An arginine on a loop of the target, a DUF7572 domain-containing protein from unclassified Caudoviricetes, sits amid residues from both heavy-chain and light-chain loops of an antibody Fv. How might that antibody fit the site better? Structures here are modelled, and every verdict on binding is a prediction drawn from them, not a measurement.

Target: MTIDIAPQARTKIATLVKRDLDGFRGEAHLYHVTDGVHEGYVVVSGVVAFDTGPETYIFPADEHGNVVSWGELAGSFKGDIDHERALRDAGFTISLGELRAA

Starting antibody: VH: EVQLVESGAEVKKPGASVKVSCKASGYTFTRYLIHWVRQAPGQRLEWMGWIYPADGTAKYSQKFQDRVTITRDTSASTAYMELSSLRSEDTAIYYCAREPEPGGGFSFLVVRFVMDYWGQGTLVTVSS VL: QSALTQPASVSGSPGQSITISCTGTSSDVEDLGDVSWFQQHPGKAPKLMLYDDSKRPSGVSSRFSGSKSGNTASLTISGLQAEDEADYYCSSEERKTYLVFGGGTKLTVL

In silico complex, binder last:
Amino acid sequence: MTIDIAPQARTKIATLVKRDLDGFRGEAHLYHVTDGVHEGYVVVSGVVAFDTGPETYIFPADEHGNVVSWGELAGSFKGDIDHERALRDAGFTISLGELRAA
Amino acid sequence: EVQLVESGAEVKKPGASVKVSCKASGYTFTRYLIHWVRQAPGQRLEWMGWIYPADGTAKYSQKFQDRVTITRDTSASTAYMELSSLRSEDTAIYYCAREPEPGGGFSFLVVRFVMDYWGQGTLVTVSS
Amino acid sequence: QSALTQPASVSGSPGQSITISCTGTSSDVEDLGDVSWFQQHPGKAPKLMLYDDSKRPSGVSSRFSGSKSGNTASLTISGLQAEDEADYYCSSEERKTYLVFGGGTKLTVL
């Protein structure tokens, strides 16, 4: 699914759904994403890779935080763990939703 | 050869704590998750938690999360499991076990609950 | 899955095949997660025989095979040998969050 399909620029919004998902080696958070027409979910994972150090990745996910494809999305980067930066680099404005602490 | 060597048997009284060590050799310690699993005499295996040694992130079974702490010392290639507020039903053999490196790509990000190499086990006996 | 049921024992003769079942016992009909099988000889640590339902780690004989359908997994051992006599445990992960083990099956080779 592509979020960027209109001739007019759309505001891409990422809303935090859940922090610190189970089942990931590092810190992984679930976001709802939309461009006003399409919607879906992504997992943003921060991890210390053993040989390359800290990295941050965005993956498409279902509403429960299961990664549906391991093709990393734009905004992923190496050198730091910064979940919000990854989303901003992907063009999202970050919105606080209802946060359920683990 | 991959080896996980655990500390020796322990005898404890109820209410005490125990800390079991698991020294890894034959592989890059920081690269692989370590799980802790226990087995009471004649009983099934019971998963307690895991640690990712590269950054120290640990997760615990809901049953144990109030009493277990899993840590590591990367300079010693050693993982530790500490169980507090011991009861007689905590008498068990405590194992550390390695999760094998997943295949290529990003599959390494996900915990798989696969345990290829196991320590020899540490008997912890809790009696008054 | 809150529990996994295995037969308490199975037996077979050298050269024969046997199958050990592992069934979810929760009150719903949800499928098992990824299943592993472990062999445990008396006084020894468990040894991984199968993972991801049917995959063999390096060094495990092709006599060991696995399958899964719905909430039941099976371990099949063909060409039974005396050394196969051991306890066998299945495990199933739930949503990558936790792991549950079966009660174990004692395999006797007659």
């Amino acid at each position: 699914m592509t979020i960027d399909i209109a001739p007019q620029a759309r505001t891409k919004i990422a809303t935090l759904v859940k922090r610190d998902l189970d089942g990931f080696r590092g810190e992984a958070h679930l976001y709802h994403v939309t461009d006003g027409v399409h919607e879906g979910y992504v997992v943003v994972s921060g991890v210390v890779a053993f040989d390359t150090g800290p990295e941050t990745y965005i993956f498409p996910a279902d509403e429960h935080g299961n990664v549906v494809s391991w093709g990393e999305l734009a905004g992923s980067f190496k050198g730091d763990i910064d979940h919000e930066r990854a989303l901003r680099d992907a063009g999202f404005t970050i919105s606080l939703g209802e946060l359920r602490a683990a | 050869e991959v080896q996980l060597v655990e500390s020796g048997a322990e005898v404890k009284k109820p209410g005490a704590s125990v800390k079991v060590s698991c020294k890894a050799s034959g592989y890059t310690f920081t690269r692989y998750l370590i799980h802790w699993v226990r087995q009471a005499p004649g009983q099934r295996l019971e998963w307690m938690g895991w640690i990712y040694p590269a950054d120290g992130t640990a997760k615990y079974s809901q049953k144990f999360q109030d009493r277990v702490t899993i840590t590591r010392d990367t300079s010693a290639s050693t993982a530790y499991m500490e169980l507090s507020s011991l009861r007689s039903e905590d008498t068990a053999i405590y194992y550390c076990a390695r999760e094998p490196e997943p295949g290529g790509g990003f599959s390494f990000l996900v915990v798989r609950f696969v345990m290829d190499y196991w320590g020899q086990g540490t008997l912890v006996t809790v009696s008054s | 899955q809150s529990a996994l049921t295995q037969p308490a024992s199975v037996s077979g003769s050298p050269g024969q095949s046997i199958t050990i079942s592992c069934t979810g016992t929760s009150s719903d009909v949800e499928d098992l997660g990824d299943v592993s099988w472990f062999q445990q000889h008396p006084g020894k640590a468990p040894k991984l025989m199968l993972y991801d339902d049917s995959k063999r780690p390096s060094g495990v004989s092709s006599r060991f095979s696995g399958s899964k359908s719905g909430n039941t997994a099976s371990l099949t051992i063909s060409g039974l040998q005396a050394e196969d006599e051991a306890d066998y445990y299945c495990s199933s992960e739930e949503r990558k969050t936790y792991l549950v083990f079966g009660g174990g099956t004692k395999l006797t080779v007659l």

H: and L: mark the antibody's heavy and light chains, numbered sequentially along each; unprefixed residues are the target's. The arginine is Arg25, which lies against H:Leu33 and H:Tyr52. CDR-H3 hydrogen-bonds to Arg25 and Gly23 and reaches across Val47, Tyr57, Phe59 and Trp70, while CDR-L3 meets Asp22.

## Step 1: A serine in CDR-H3

What does H:Ser107→Arg do to the starting design? Computed binding goes up. Serine has no steady target contact, whereas arginine lies against Trp70. A long, cationic side chain suits an indole ring, which plausibly outweighs H:Trp50 losing touch with Phe24. This variant becomes the current lead.

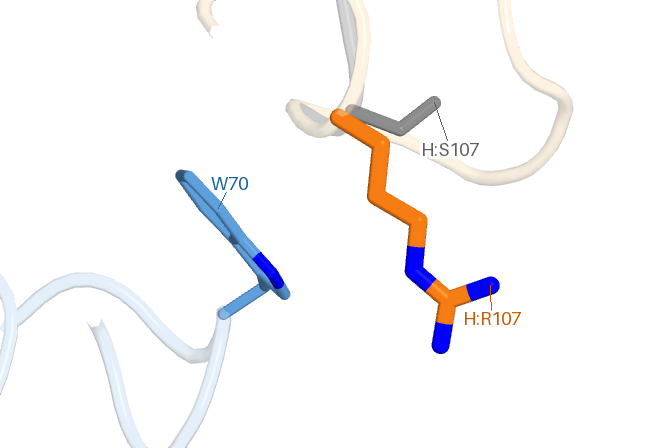
H:Ser107→Arg beside Trp70, with the old side chain gray, the new one orange and the target blue. Only one of the repeated predictions is pictured each time, with dashes for its possible hydrogen bonds; the text goes by what most predictions agree on, which may be fewer bonds.

## Step 2: Acids near the loop tip

What if we combine H:Phe106→Asp, H:Arg107→Glu and L:Thr97→Phe? Predicted affinity decreases sharply, and no reliable pose emerges. In the current lead, H:Phe106 rests on Tyr57, Phe59, Trp70 and Glu72, H:Arg107 on Trp70, and L:Thr97 on Asp22. Acids seem ill suited to an aromatic patch edged by glutamate, though the light-chain substitution may also matter.

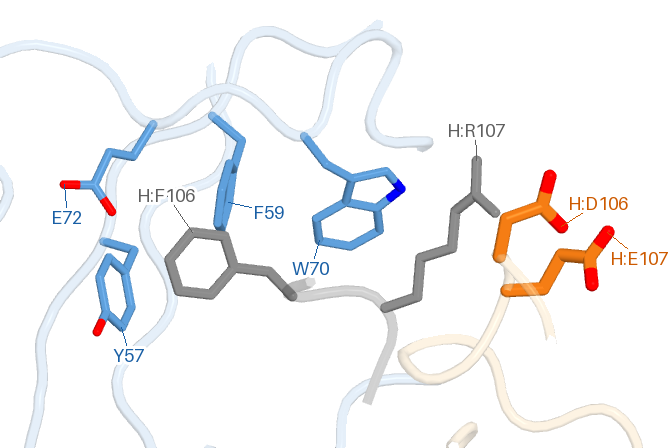
H:Phe106→Asp and H:Arg107→Glu, laid onto the earlier pose, with Tyr57, Phe59, Trp70 and Glu72.

## Step 3: Smaller side chains

How do H:Tyr32→His, H:Tyr52→Val and H:Val111→Ala fare together? The variant underperforms badly in silico, with no dependable placement. H:Tyr32 has no steady contact to lose. But H:Tyr52 lies against Arg25 and hydrogen-bonds to the Val48 backbone, and H:Val111 covers Gly23 and Phe24, so trimming either could leave a gap.

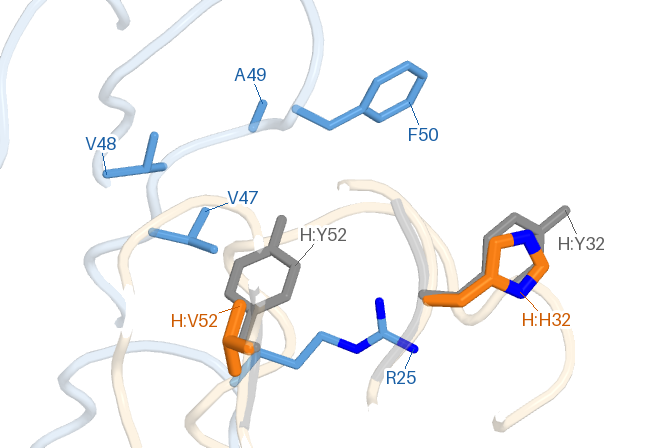
H:Tyr52→Val and H:Tyr32→His, laid onto the earlier pose, near Arg25, Val48 and Phe50.

## Step 4: Rings along CDR-H3

And H:Pro100→Gln with H:Phe108→Trp and H:Val111→Phe? The modelled interface improves greatly. H:Trp108 keeps the backbone hydrogen bond to Arg25 and adds packing against Arg25, Val47 and Ala49. H:Phe111 retains the backbone bond to Gly23 and the contacts with Gly23 and Phe24, and now reaches Arg25 too. H:Gln100 makes no steady contact where proline only grazed Arg25.

Elsewhere, H:Pro102 meets Arg25, the H:Val110 backbone bonds to it, and L:Lys96 meets Asp22, while H:Arg31 loses its backbone bond to Arg25. Surrounding the arginine with broad rings is a likely explanation, but no substitution can be credited alone. All three enter the current lead.

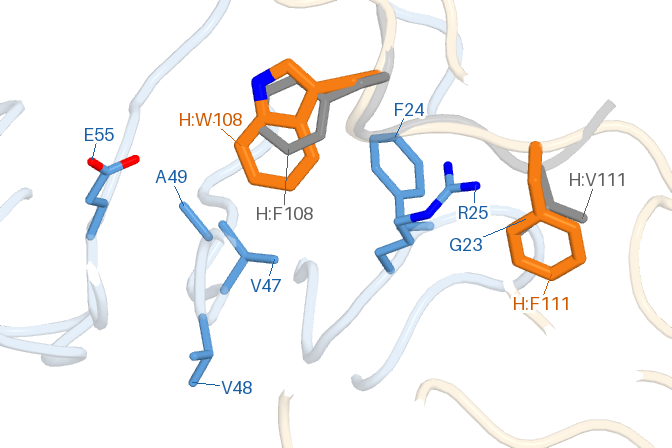
H:Val111→Phe and H:Phe108→Trp with Gly23, Phe24, Arg25, Val47 and Ala49.

## Step 5: Three loops at once

Where do H:Arg31→Tyr, H:Phe106→Ile and L:Arg95→Tyr take us? Computed binding goes down steeply, leaving the pose uncertain. H:Arg31 ordinarily touches Phe50, and L:Arg95 brushes Asp22. Isoleucine's early branch may fit poorly where H:Phe106 meets the aromatic patch, but removing two positive charges could equally be responsible.

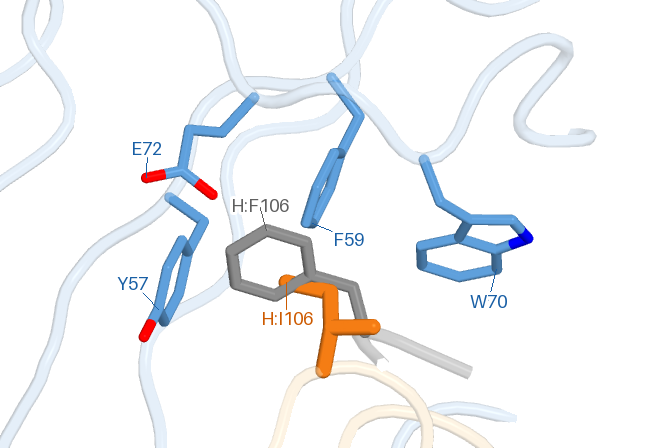
H:Phe106→Ile with Tyr57, Phe59, Trp70 and Glu72.

## Step 6: The CDR-H2 tyrosine

What happens with H:Tyr52→Ile alone? The predicted effect is strongly negative, and the antibody finds no convincing position. Isoleucine offers neither a flat ring for Arg25 nor a hydroxyl for the Val48 backbone. Together with the valine in step 3, this suggests that hydrophobicity alone is insufficient here.

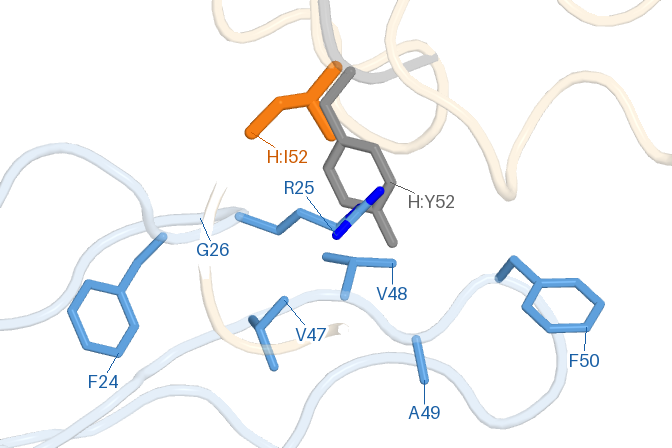
H:Tyr52→Ile, laid onto the earlier pose, near Arg25, Val48 and Phe50.

## Step 7: The middle of CDR-H3

What follows from H:Leu109→Gly? The modelled interface deteriorates severely, with no trustworthy pose. Leucine sits against Val47, Phe59 and Trp70 while its backbone bonds to that of Arg25. Glycine could still form that bond, so the likelier costs are an emptied hydrophobic space and a floppier loop.

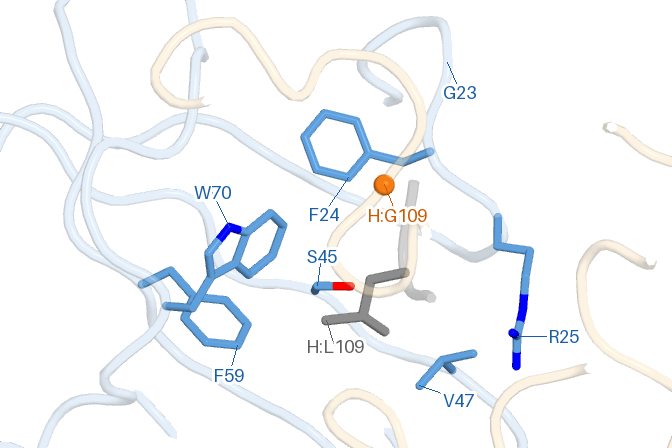
H:Leu109→Gly with Arg25, Val47, Phe59 and Trp70.

## Step 8: A charge at H:111

How does the site respond to H:Phe111→Asp? Predicted affinity decreases drastically, and the complex cannot be placed reliably. One might expect an acid to welcome Arg25, but the phenylalanine also covers Gly23 and Phe24. Aspartate probably sacrifices that cover while bringing negative charge near Asp22.

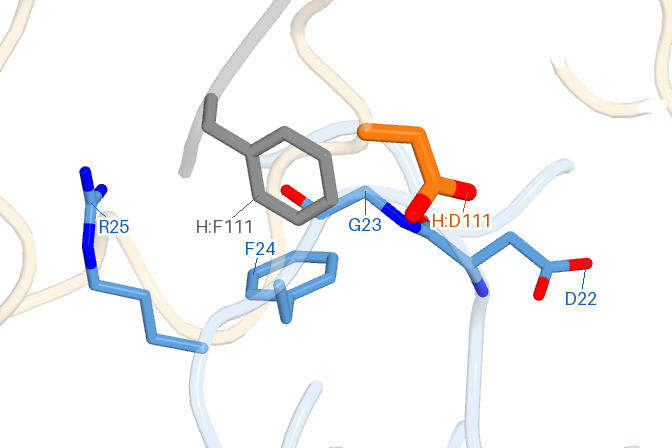
H:Phe111→Asp, laid onto the earlier pose, with Asp22, Gly23, Phe24 and Arg25.

## Step 9: Aromatics in two loops

Suppose we make H:Arg31→Tyr, H:Leu33→Phe and H:Leu109→Trp: what then? Computed binding goes far down, without a settled pose. The original residues touch Phe50, Arg25 and the Val47–Phe59–Trp70 surface, respectively. Tryptophan may overfill the space at H:109, although either CDR-H1 substitution could be the cause.

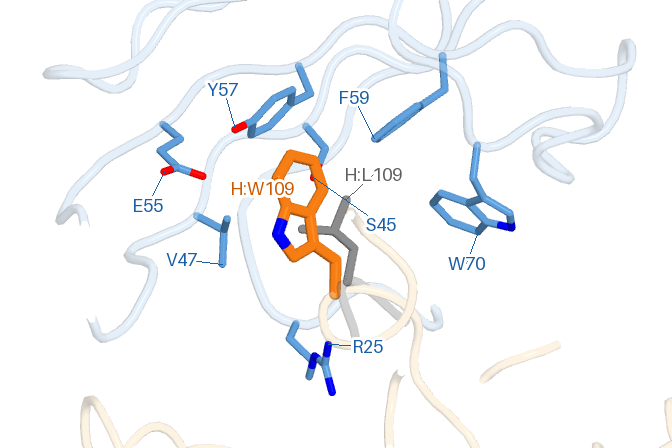
H:Leu109→Trp with Arg25, Val47, Tyr57, Phe59 and Trp70.

## Step 10: A leucine in CDR-H1

What about H:Leu33→Tyr by itself? It underperforms the current lead by a wide margin in silico and yields no credible pose. Leucine touches Arg25, which already has rings from H:52, H:108 and H:111 around it. There may be no room for another, which would also fit the phenylalanine in step 9.

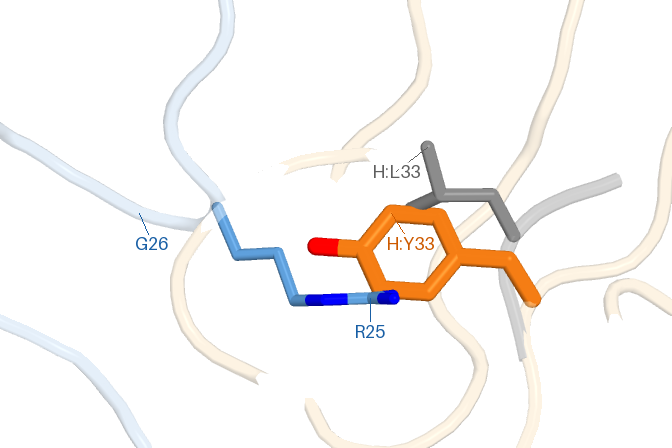
H:Leu33→Tyr beside Arg25 and Gly26.

## Step 11: Added bulk across the heavy chain

What comes of H:Leu33→Phe, H:Ala54→Glu and H:Val110→Ile? The predicted effect is heavily negative, and the placement is unresolved. In the current lead, H:Ala54 touches Phe50, and H:Val110 lies against Phe24 and Trp70. A ring at H:33 is again suspect, as is a charge beside Phe50; the isoleucine's part cannot be separated out.

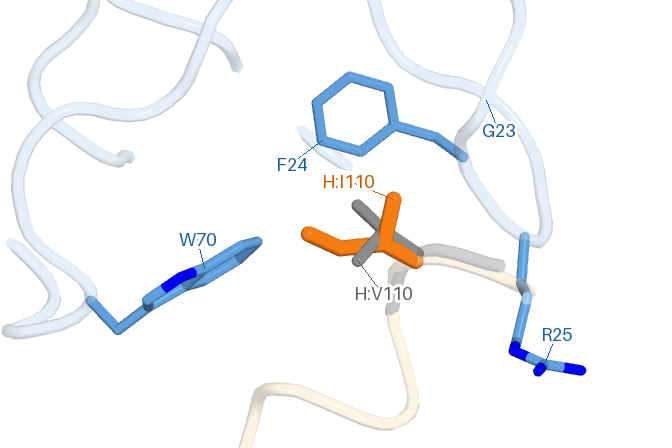
H:Val110→Ile with Gly23, Phe24, Arg25 and Trp70.

## Step 12: Related side chains

How do the conservative substitutions H:Val110→Ile, H:Phe111→Trp and L:Lys96→Arg compare? The modelled interface deteriorates markedly. H:Ile110 keeps valine's contacts. H:Trp111 holds Gly23 and Phe24 but trades Arg25 for Asp22, and L:Arg96 leaves Asp22 and Gly23 to hydrogen-bond with Asn66.

H:Glu99 gains a salt bridge to Arg25, while H:Lys59 loses one to Asp20 and H:Pro102 leaves Arg25. The larger residues may disturb the fit around the target loop.

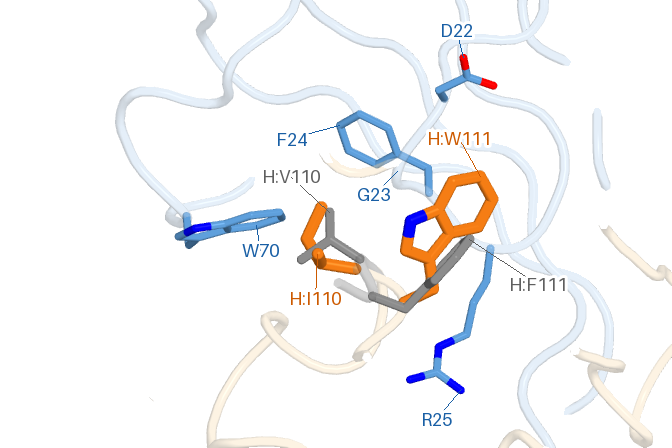
H:Phe111→Trp and H:Val110→Ile with Asp22, Gly23, Phe24, Arg25 and Trp70.

## Step 13: A light-chain lysine

What does L:Lys96→Ile do alone? Predicted affinity decreases substantially. Isoleucine still touches Asp22 but loses Gly23. Farther off, H:Leu33 leaves Arg25, the H:Val110 backbone bond to Arg25 disappears, and so does the H:Lys59–Asp20 salt bridge. Lysine may help seat the whole antibody, perhaps through its slender shape as well as its charge, since the arginine variant also ranks far lower.

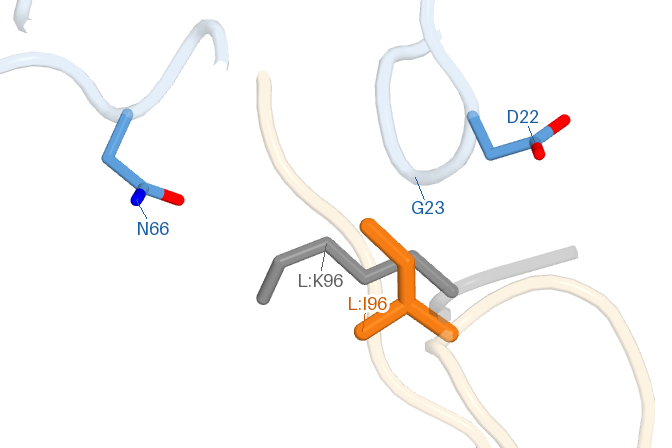
L:Lys96→Ile with Asp22, Gly23 and Asn66.

## Step 14: Around the rim

What is the effect of H:Thr30→Ile, H:Phe106→Tyr and L:Arg95→Tyr? Computed binding goes down a long way. Yet H:Ile30 packs against Phe50, which threonine only skimmed, and H:Tyr106 keeps the aromatic contacts while hydrogen-bonding to Glu72. L:Tyr95, like arginine, just brushes Asp22.

The H:Glu99–Arg25 salt bridge appears, but H:Ala54 leaves Phe50, and Arg25 loses H:Leu33 and its bond to H:Val110. These mixed changes do not clearly explain so large a drop.

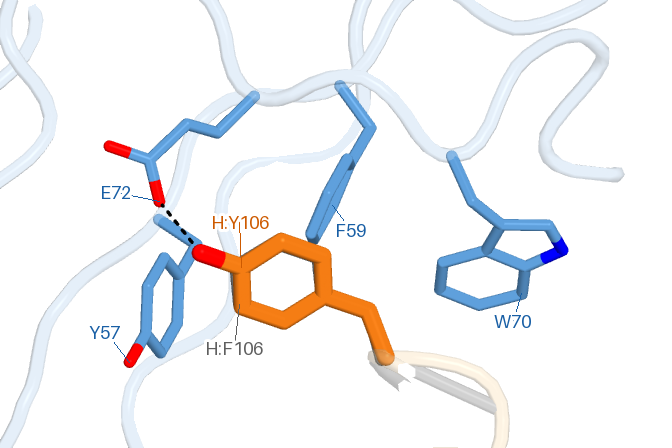
H:Phe106→Tyr with Tyr57, Phe59, Trp70 and Glu72.

## Step 15: Moving a ring between loops

What if H:Thr30→Ile and H:Leu33→Tyr accompany H:Trp108→Asn? In silico the variant underperforms greatly, and its pose is indeterminate. Asparagine is probably too small to span Arg25, Val47 and Ala49 as tryptophan does. However, H:Tyr33 was enough for such a loss in step 10, so we learn little about H:108.

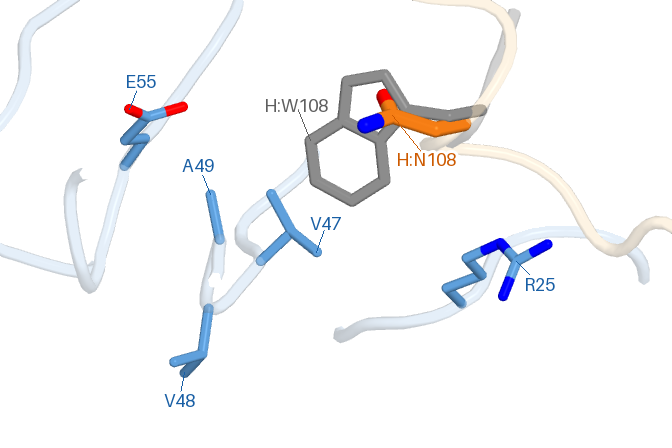
H:Trp108→Asn with Arg25, Val47, Val48 and Ala49.

## Step 16: Exchanging polarity

How do H:Asp55→Phe, H:Phe106→Tyr and H:Val110→Ser turn out? The predicted effect is very negative, and the pose shifts. H:Phe55 gives up aspartate's Val48 contact and only skims Arg25. H:Tyr106 bonds to Glu72 but leaves Trp70, while H:Ser110 keeps Trp70 but loses Phe24 and the backbone bond to Arg25.

H:Tyr52 also loses its Val48 bond, H:Thr28 leaves Phe50, and H:Leu33 leaves Arg25. The bond to Glu72 apparently cannot offset this widespread loosening.

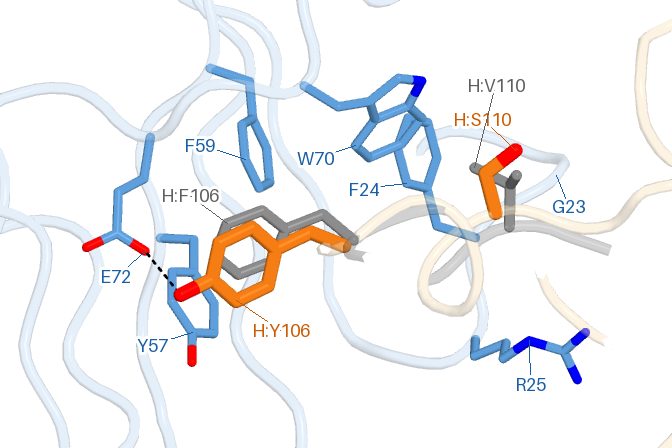
H:Phe106→Tyr and H:Val110→Ser with Phe24, Arg25, Tyr57, Phe59, Trp70 and Glu72.

## Step 17: Branched residues in CDR-H3

What do H:Glu99→Ile, H:Arg107→Thr and H:Leu109→Ile bring? Predicted affinity decreases a great deal, with no secure pose. The variant removes an acid at the fringe of Arg25, shortens the side chain lying on Trp70, and reshapes the one facing Val47 and Phe59. The first two are the bigger chemical changes and thus the likelier causes.

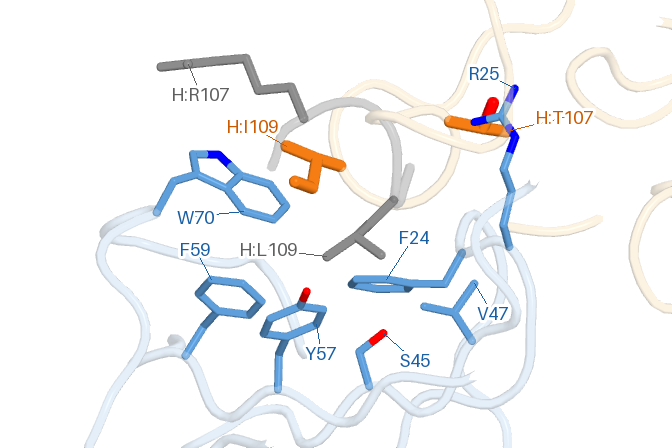
H:Leu109→Ile and H:Arg107→Thr, laid onto the earlier pose, with Arg25, Val47, Phe59 and Trp70.

## Step 18: Aliphatic exchanges

And what of H:Ala54→Val, H:Phe106→Leu and H:Leu109→Ile? The modelled interface improves. H:Val54 adds Val48 to alanine's Phe50 contact. H:Leu106 keeps Tyr57, Phe59 and Glu72 but releases Trp70. H:Ile109 also leaves Trp70, gaining Phe24 and Tyr57 while keeping Val47, Phe59 and the backbone bond to Arg25.

H:Glu99 forms its salt bridge with Arg25, while H:Leu33 and H:Pro102 leave that residue and the H:Lys59–Asp20 bridge is lost. Since the Glu99 bridge also appears in steps 12 and 14, better hydrophobic fit seems the likelier explanation, though no substitution is isolated. Isoleucine at H:109 is evidently tolerated in this company, and all three are carried forward.

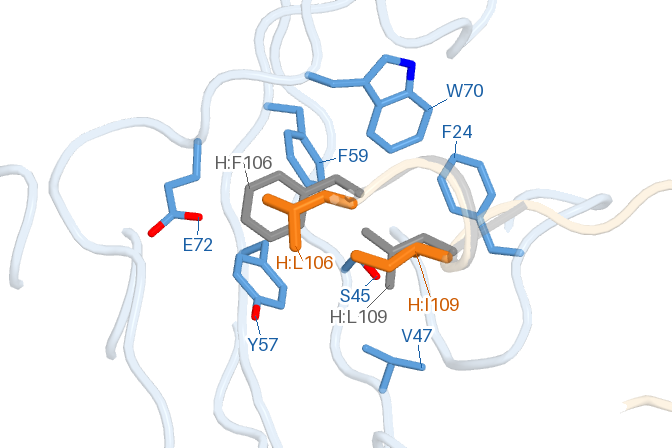
H:Leu109→Ile and H:Phe106→Leu with Phe24, Val47, Tyr57, Phe59, Trp70 and Glu72.

## What the target wants

The best design combines steps 1, 4 and 18. It far outperforms the starting antibody in silico, and its interface is modelled with confidence.

Its sequence: VH: EVQLVESGAEVKKPGASVKVSCKASGYTFTRYLIHWVRQAPGQRLEWMGWIYPVDGTAKYSQKFQDRVTITRDTSASTAYMELSSLRSEDTAIYYCAREQEPGGGLRWIVFRFVMDYWGQGTLVTVSS VL: QSALTQPASVSGSPGQSITISCTGTSSDVEDLGDVSWFQQHPGKAPKLMLYDDSKRPSGVSSRFSGSKSGNTASLTISGLQAEDEADYYCSSEERKTYLVFGGGTKLTVL

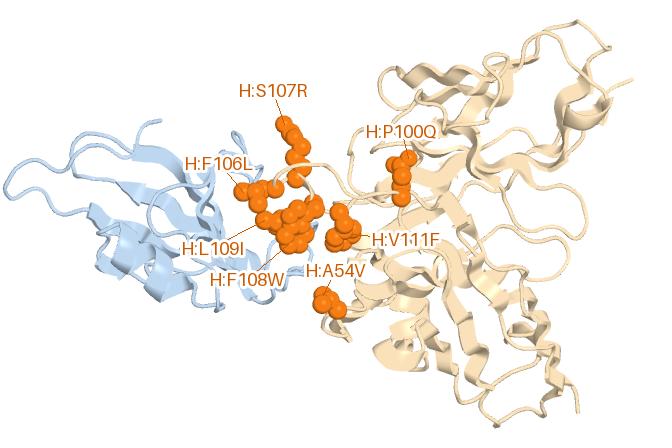
The whole final complex, target pale blue and antibody pale orange, with side chains that differ from the start as orange spheres.

So what do the predictions favor? They favor surrounding Arg25 with H:Tyr52, H:Trp108 and H:Phe111, with H:Glu99 nearby and CDR-H3 backbone bonds to Arg25 and Gly23. The adjacent hydrophobic surface suits medium-sized nonpolar residues: H:Ile109 against Phe24, Val47, Tyr57 and Phe59, H:Leu106 on Tyr57 and Phe59, and H:Val110 on Phe24 and Trp70. At the edges, they favor H:Arg107 on Trp70, a small hydrophobe at H:54 by Val48 and Phe50, and L:Lys96 beside Asp22 and Gly23.

Single substitutions argue against tyrosine at H:33, isoleucine at H:52 or L:96, glycine at H:109 and aspartate at H:111. Combined ones caution, less directly, against acids facing the aromatic patch and against tryptophan at H:109 or H:111.